# Minibinder variants against an Actinomycetes DUF4274 protein

A phenylalanine projects from a helix of the target, a DUF4274 domain-containing protein from Actinomycetes, into a site bordered by charged strands and loops. A 90-residue minibinder lays its second helix across this ring, while its N-terminal segment and third helix reach loops nearby. All structures and outcomes here are computational estimates, and none has been measured.

Target sequence: MHFYQDSDRSIKFRTEDPELVDLGLWLSFDMGFSFDCCLDALARVDDVLSGRSQTAGYDGNDYEVSMSNLAAVFAHIGGPPPTSCPMPTVKSAVEEYWRFLLTLPENPDVIRSYRPELPWHLAALLWWEEYWKRPHPYRGRIEGIPAQGPE

Starting binder: GPGQFRDLRAKVPYNPEDPNYYDLRARLTARNYDLFDKLLREARAELGPDIPEAELERRAHARLAEQFDELLARIRAELREERREEERRR

Folding the sequences together gives this model.
């Protein structure tokens, strides 16, 4: 799957596999530009795949997503029957989306209140860990989520 | 976070195989983030630096909801104009 930002700043994606369409829509529509939402998704995927949780959910504007060790189920509320994707496919797509978000320029006109001196993805990481009272499970395991810091 | 709309499903029915649905929804997501950020900046300028962040966010979300129909209409007008320009080039 390939995510990109169009000339109108909208996030779009390309896939040749119709079974991945709802996965792409979930990432582009329900997460959008939010590092916070993407950090949540990364953590839920890892919690399930590591065995810390047997199941996890993610509910956005368009999708209710239910994760188990083998698969995630994408249910669009009021839409067609749910689709499913293998969890390794979902993990790879969420990681790819995180890396894609890191490539996007920060909008200098946006005023942030929590840790505004930090890059957006690092402020989001620290906020996530403060809220959930634990280190993010991707610490040291992906670009943009360092093993230590920031202070 | 930003982008939640109570009436979204009723006003923009799900149809991912229609390119017009996909374009509209992708633009709505991007414009919603931009508009929320603008409204948050305007609320902070209006209310001052000591306002609690939760109150700023609540006001920005309320103003965003008030502007949803206008935002959607603007995106639809843009897509109609782009189609007319494409037809003129054929």
């Amino acid at each position: 799957m390939h995510f990109y930002q169009d000339s109108d700043r909208s996030i779009k994606f390309r896939t040749e596999d119709p079974e991945l369409v709802d996965l792409g829509l979930w990432l582009s529509f329900d997460m959008g530009f939010s590092f916070d939402c993407c950090l949540d998704a990364l953590a839920r995927v890892d919690d399930v795949l590591s065995g810390r949780s047997q199941t996890a959910g993610y509910d956005g504007n368009d999708y209710e997503v239910s994760m188990s060790n083998l698969a995630a189920v994408f249910a669009h509320i009021g839409g067609p029957p749910p689709t499913s994707c293998p969890m390794p496919t979902v993990k790879s797509a969420v990681e790819e989306y995180w890396r894609f978000l890191l490539t996007l320029p920060e909008n200098p006109d946006v005023i942030r209140s929590y840790r505004p001196e930090l890059p957006w993805h690092l402020a989001a990481l620290l906020w996530w860990e403060e809220y959930w009272k634990r280190p993010h499970p991707y610490r040291g395991r992906i670009e943009g989520i360092p093993a230590q810091g920031p202070e | 976070g930003p982008g939640q709309f109570r009436d979204l499903r009723a006003k923009v029915p799900y149809n991912p195989e229609d390119p017009n649905y996909y374009d509209l929804r992708a633009r709505l997501t991007a414009r919603n983030y931009d508009l929320f950020d603008k409204l948050l900046r305007e609320a902070r300028a209006e209310l001052g630096p000591d306002i609690p962040e939760a109150e700023l966010e609540r006001r920005a979300h309320a103003r965003l909801a008030e502007q949803f129909d206008e935002l959607l209409a603007r995106i639809r007008a843009e897509l109609r104009e782009e189609r007319r320009e494409e037809e003129r080039r054929r």

Each step makes one swap in the current lead, the best binder so far. A swap is carried forward only if it outperforms that lead.

Step 1. Tyr33Leu underperforms the starting design in silico. On binder helix 2, the tyrosine hydrogen-bonds to the backbone of target Met31 and lies against Gly32, Phe33 and Ser34. The leucine variant cannot be placed reliably on the target, perhaps because it lacks both the hydroxyl and the flat ring.

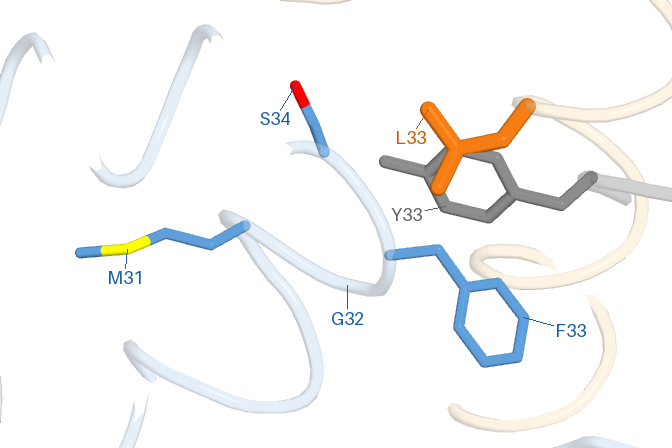
Tyr33Leu is shown with the old side chain in gray, the new one in orange, and target Met31, Gly32, Phe33 and Ser34 in blue. Dashes in these pictures mark polar contacts in a single prediction; only those that persist from model to model count as bonds in the text.

Step 2. Ala26His outperforms the start by a wide margin in silico and becomes the current lead. The helix 2 alanine touches only target Lys12. Histidine keeps that contact, reaches target Phe29 and hydrogen-bonds to Ser28, suggesting that a small polar ring fills space the methyl group leaves empty. The pose also shifts, bringing binder Gly1 to target Asp36 and binder Pro2 to target Asp40 and Tyr58, while some other contacts lapse.

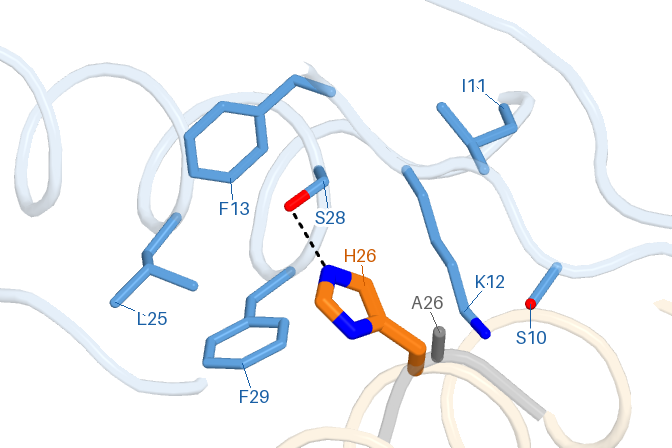
Ala26His is shown among target residues including Lys12, Ser28 and Phe29.

Step 3. Arg44Asn performs about level with the current lead in silico and is not kept. The helix 2 arginine hydrogen-bonds to target Ser113, whereas the shorter asparagine only grazes target Ile111. That bond therefore seems to contribute little.

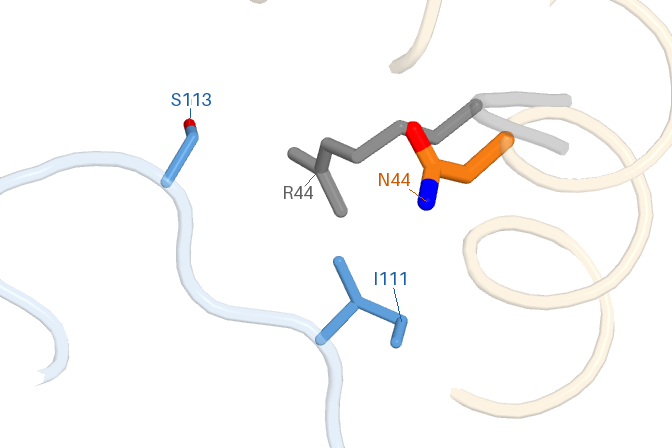
Arg44Asn appears beside target Ile111 and Ser113.

Step 4. With Gly3Leu, the binder underperforms heavily in silico. Gly3, in the N-terminal loop, forms a backbone-to-backbone hydrogen bond with target Asp59. Leucine merely brushes target Asn61, and binder Gly1, Pro2 and Gln4 lose contacts too. Having no side chain probably lets glycine bend this segment close to the target strand.

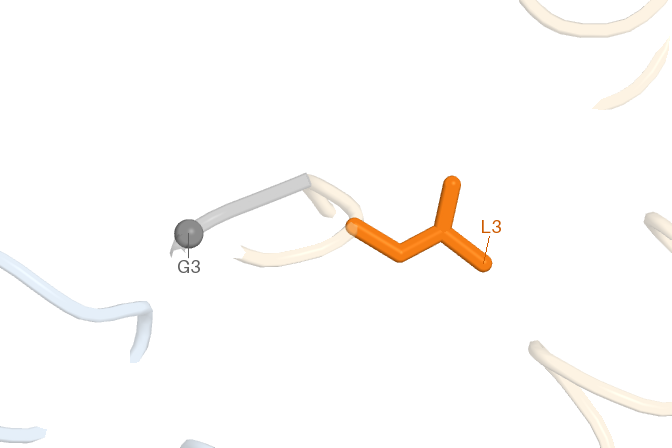
Gly3Leu is shown with the old binder laid onto the new pose and no target residue near enough to draw.

Step 5. Tyr22Arg greatly underperforms the current lead in silico. The helix 2 tyrosine rests against target Leu25, and the arginine variant yields no dependable pose. A charged group is likely a poor substitute for an aromatic ring beside this hydrophobic side chain.

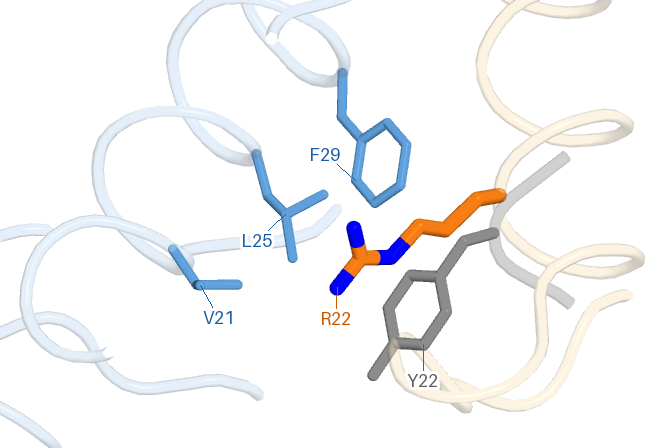
Tyr22Arg is drawn with target Val21, Leu25 and Phe29.

Step 6. His26Tyr underperforms in silico, so histidine stays. Tyrosine still meets target Lys12 and Phe29 and adds Ile11, but the hydrogen bond to Ser28 is gone. Taken with the alanine result, this suggests that the position suits a compact ring whose polar atoms can reach a nearby partner.

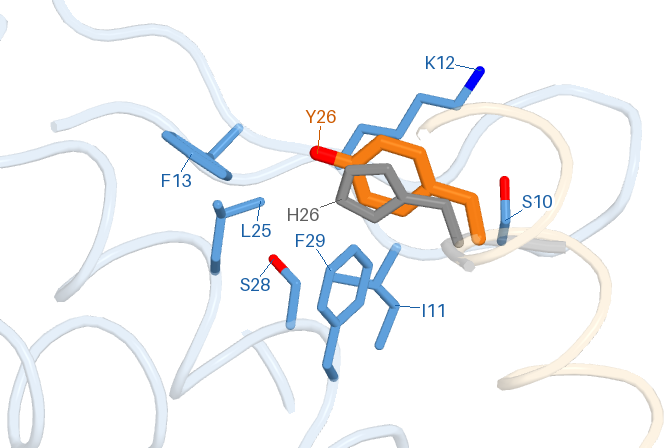
His26Tyr is shown among target residues including Ile11, Lys12, Ser28 and Phe29.

Step 7. The Arg25Gln variant underperforms by a large margin in silico. From helix 2, the arginine leans on target Phe29 and forms a salt bridge with target Asp62. With glutamine, no trustworthy arrangement of the complex emerges. It removes the charge and brings a polar amide closer to the helix, so it may serve neither partner well.

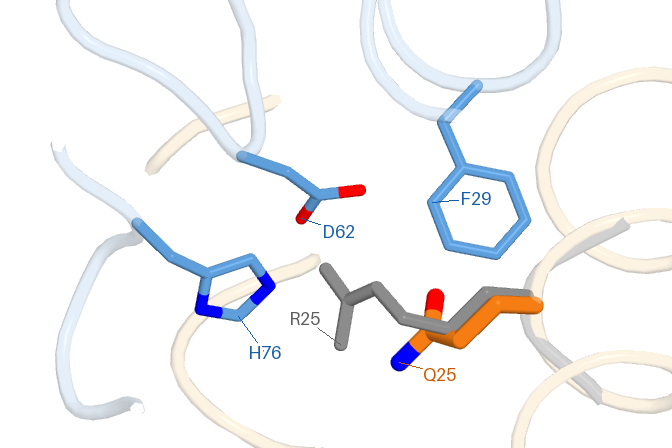
Arg25Gln appears with target Phe29, Asp62 and His76.

Step 8. In silico, Pro2Trp underperforms the current lead. The loop proline nestles against target Cys37, Asp40 and Tyr58. Tryptophan retains these, adds Asp36 and hydrogen-bonds to Asp40. However, binder Gly1 changes partners and binder Gly3 loses its backbone bond to target Asp59. Accommodating the large ring may cost the loop more than the added contacts return.

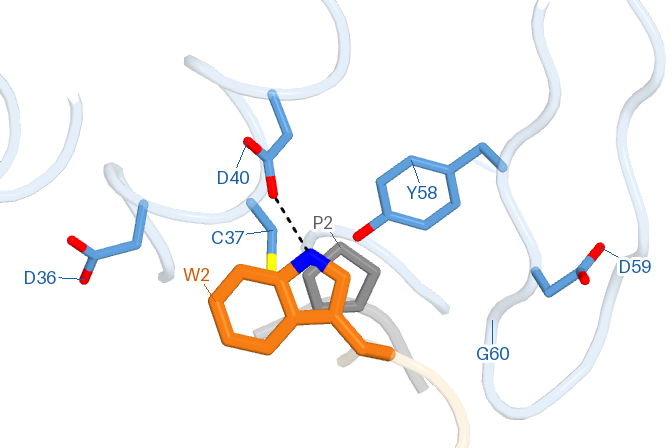
Pro2Trp is shown with target residues including Asp36, Cys37, Asp40 and Tyr58.

Step 9. Tyr33Arg underperforms severely in silico. The tyrosine's bond to the target Met31 backbone and its contact with Ser34 disappear, and arginine finds no lasting partner. The pose shifts, and binder Gly1 and Pro2 lose contacts as well. Since leucine also fares poorly, this stretch of the target appears to prefer a hydroxyl-bearing ring.

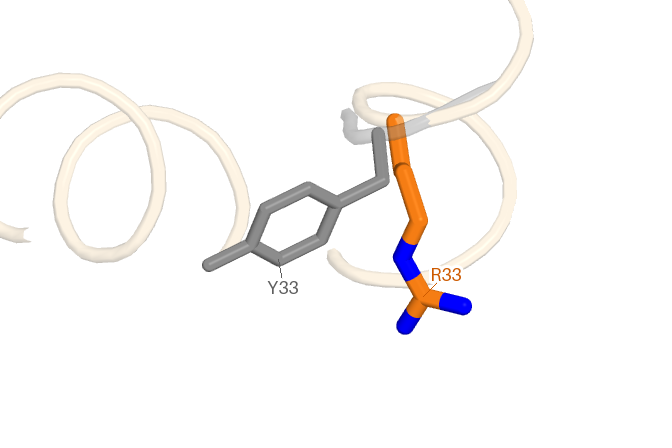
Tyr33Arg is shown with the old binder laid onto the new pose and no target residue within drawing distance.

Step 10. Asp34Arg leaves the binder underperforming sharply in silico. The helix 2 aspartate forms a salt bridge with the target's Arg9, and the variant has no reliable placement. Reversing the charge probably turns that attraction into repulsion.

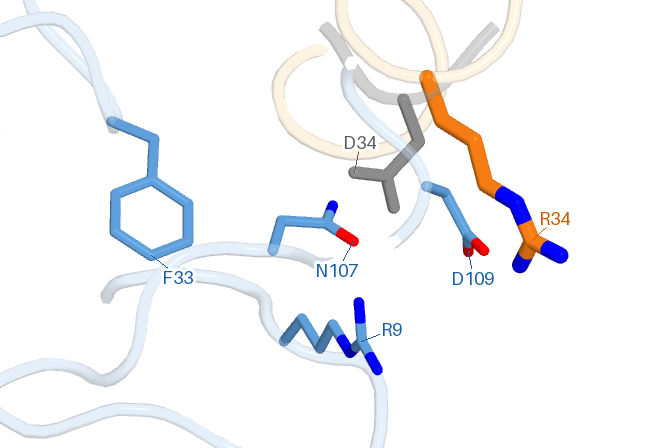
Asp34Arg is drawn with target Arg9, Phe33, Asn107 and Asp109.

Step 11. Arg25Leu roughly matches the current lead in silico and is not carried forward. Leucine gives up the salt bridge to target Asp62 but stays against target Phe29. Set beside the glutamine result, this implies that the charge is dispensable if a good nonpolar surface faces the ring.

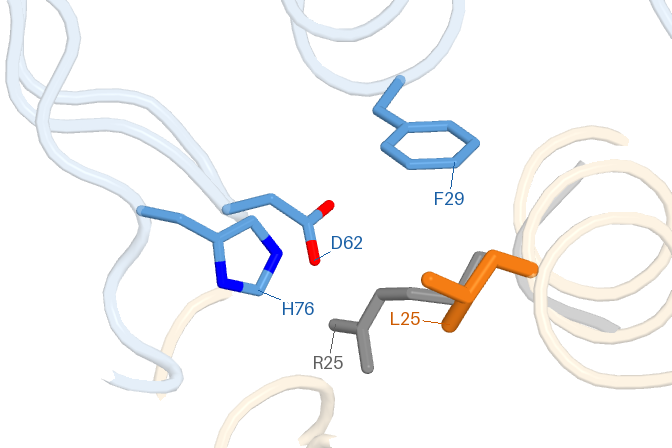
Arg25Leu appears with target Phe29, Asp62 and His76.

Step 12. Arg25Met outperforms in silico, joining His26 in the current lead. Like leucine, methionine keeps the contact with target Phe29 without the salt bridge. Among other adjustments, binder Arg9 now touches target Asp62 and binder Tyr33 regains target Gly32. A flexible, unbranched hydrophobic chain may fit the aromatic ring better than leucine does, although the direct contacts do not distinguish them.

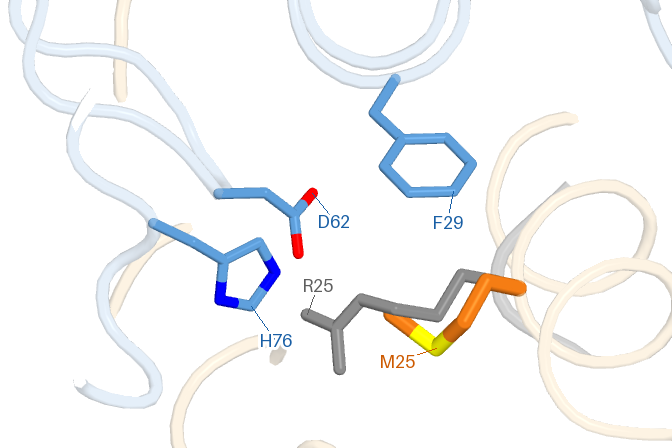
Arg25Met appears with target Phe29, Asp62 and His76.

Step 13. Against this lead, Thr29Phe strongly underperforms in silico. The helix 2 threonine touches the target's Phe29, and the new ring extends to target Met31 and Gly32 as well. Meanwhile binder Tyr33 loses its hydrogen bond to target Met31, and binder Pro2 and Phe5 lose contacts. The added bulk plausibly crowds the patch that Tyr33 uses one helical turn away.

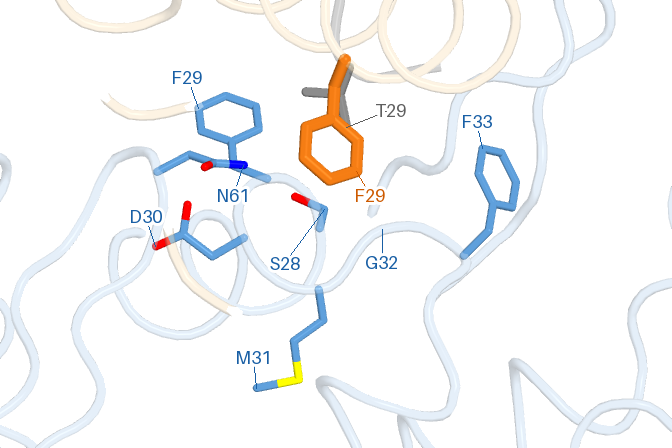
Thr29Phe is shown among target residues including Phe29, Met31 and Gly32.

Step 14. Ala10Gly underperforms by a wide margin in silico. The helix 1 alanine only skims target Ile77, and glycine makes similarly faint contact with Ile77 and Asn61, so local contacts do not explain the result. The pose shifts, moving binder Pro2 from target Asp40 and Tyr58 to Trp127 and Tyr131. Glycine favors helices much less than alanine and may loosen the one that positions the N-terminal loop.

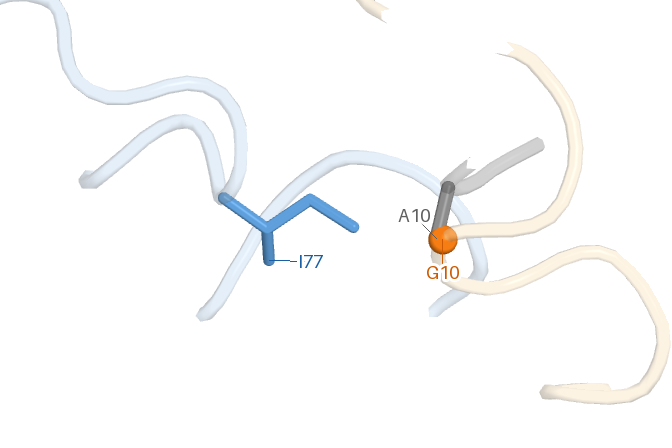
Ala10Gly is drawn beside target Ile77.

Step 15. With Phe5Asn, the design greatly underperforms in silico. This helix 1 position keeps its backbone hydrogen bond to target Asn61 but no longer lies snugly against it. Binder Pro2, Gly3 and Arg6 also lose contacts with target Asp40, Asp59 and Glu64, respectively. The spread of these losses suggests that the ring helps hold the N-terminal region in shape.

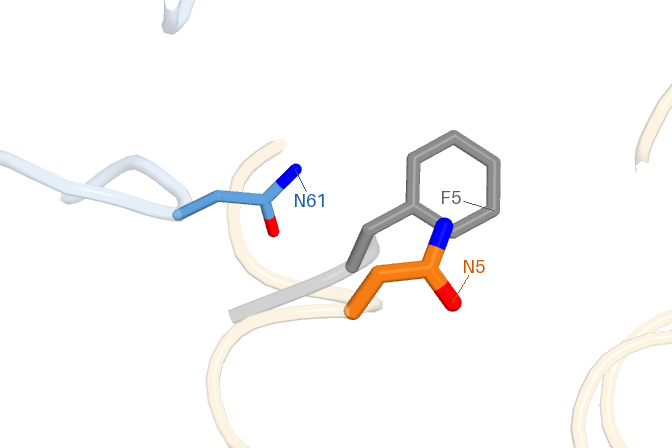
Phe5Asn is drawn beside target Asn61.

Step 16. Glu53Phe outperforms the current lead in silico and is kept alongside Met25 and His26. On helix 3, a hydrogen bond to target Ser113 gives way to a ring resting on the same residue. Binder Arg41 and Arg44 gain contacts with target Asp109 and Ile111, respectively, though binder Phe5 and Thr29 lose some elsewhere. The aromatic surface may help seat this partly hydrophobic target loop.

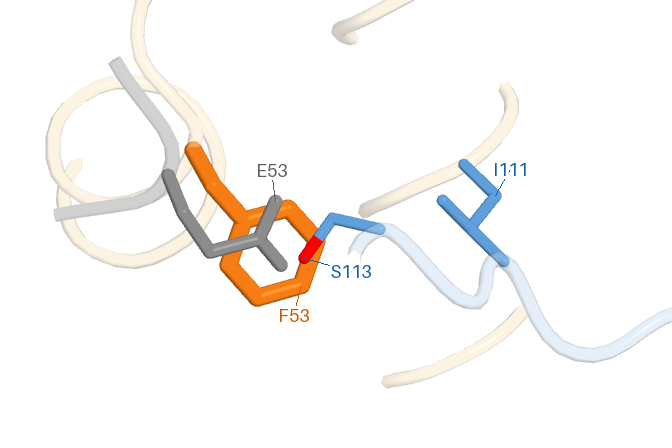
Glu53Phe appears with target Ile111 and Ser113.

Step 17. Arg41Lys comes out about even in silico, so arginine remains. From helix 2, arginine hydrogen-bonds to the backbone of target Asp109 and lies along Asp109 and Ile111. Lysine keeps the Ile111 contact and forms a salt bridge with Asp109. Either long, positive side chain seems adequate.

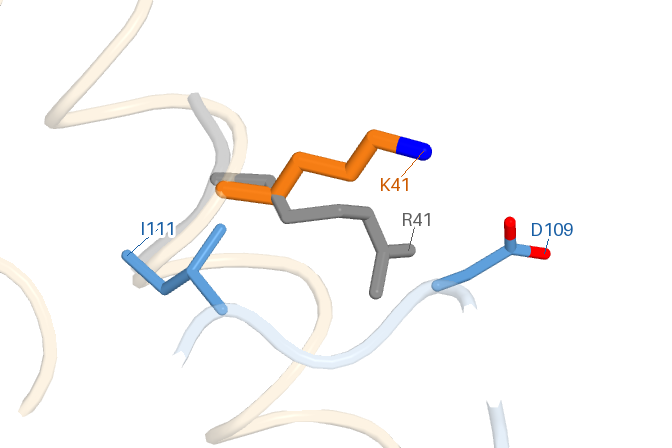
Arg41Lys appears with target Asp109 and Ile111.

Step 18. Arg6Ile underperforms drastically in silico. The helix 1 arginine forms a salt bridge with target Glu64, hydrogen-bonds to the Gly60 backbone and lies against Asn61 and Ile77, while its own backbone bonds to Asn61. The variant gives no credible pose, probably because a short, branched hydrocarbon replaces neither arginine's reach nor its polar bonds.

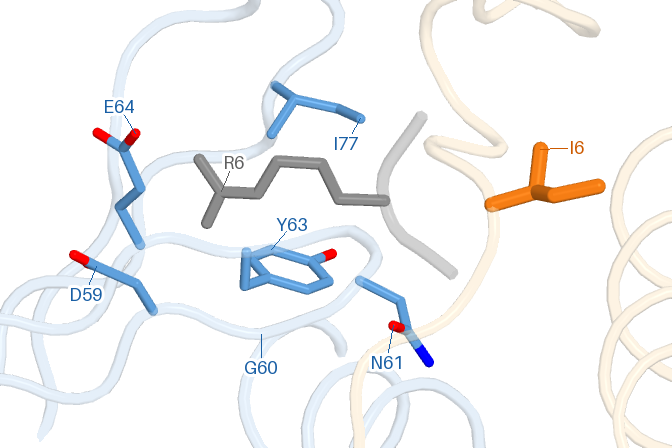
Arg6Ile is shown with the variant laid onto the earlier design's pose, near target residues including Gly60, Asn61, Glu64 and Ile77.

The best design overall carries Arg25Met, Ala26His and Glu53Phe. It far outperforms the start in silico, and its interface is predicted with confidence.

Final binder: GPGQFRDLRAKVPYNPEDPNYYDLMHRLTARNYDLFDKLLREARAELGPDIPFAELERRAHARLAEQFDELLARIRAELREERREEERRR

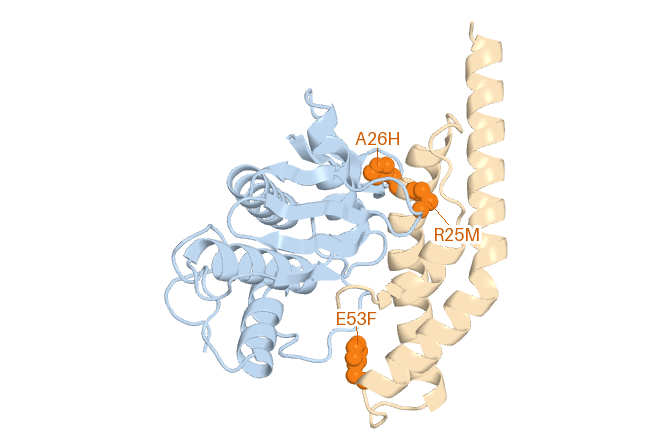
The whole final complex is shown with the target in pale blue, the binder in pale orange and the side chains that differ from the start as orange spheres.

The predictions favor a binder whose second helix meets target Phe29 with a flexible hydrophobic side chain at position 25 and a compact, hydrogen-bonding ring at 26. In the final model, that histidine bonds to the backbone of target Ile11 in place of Ser28. Along the same helix, they favor tyrosine at 22 against target Leu25, tyrosine at 33 for the target Met31 backbone, and an acid at 34 opposite target Arg9. Binder Asp23 and Arg27 also form modelled salt bridges, with target Lys12 and Asp8, but no swap tests them.

Toward the binder's N-terminus, the preferred residues are Pro2 and Gly3 against the target's Tyr58 and Asp59, Arg6 for target Gly60 and Glu64, and Phe5 and Ala10, probably as structural support. At the target loop from Asp109 to Ser113, the predictions favor phenylalanine at binder position 53, accept arginine or lysine at 41, and tolerate asparagine at 44.

Predicted binding suffers with arginine at binder positions 22, 33 or 34, an aliphatic residue at 6 or 33, a polar amide at 5 or 25, and glycine at 10. Oversized side chains at 2, 3, 26 and 29 are also disfavored, even where they touch more of the target, apparently because they displace hydrogen bonds already in place.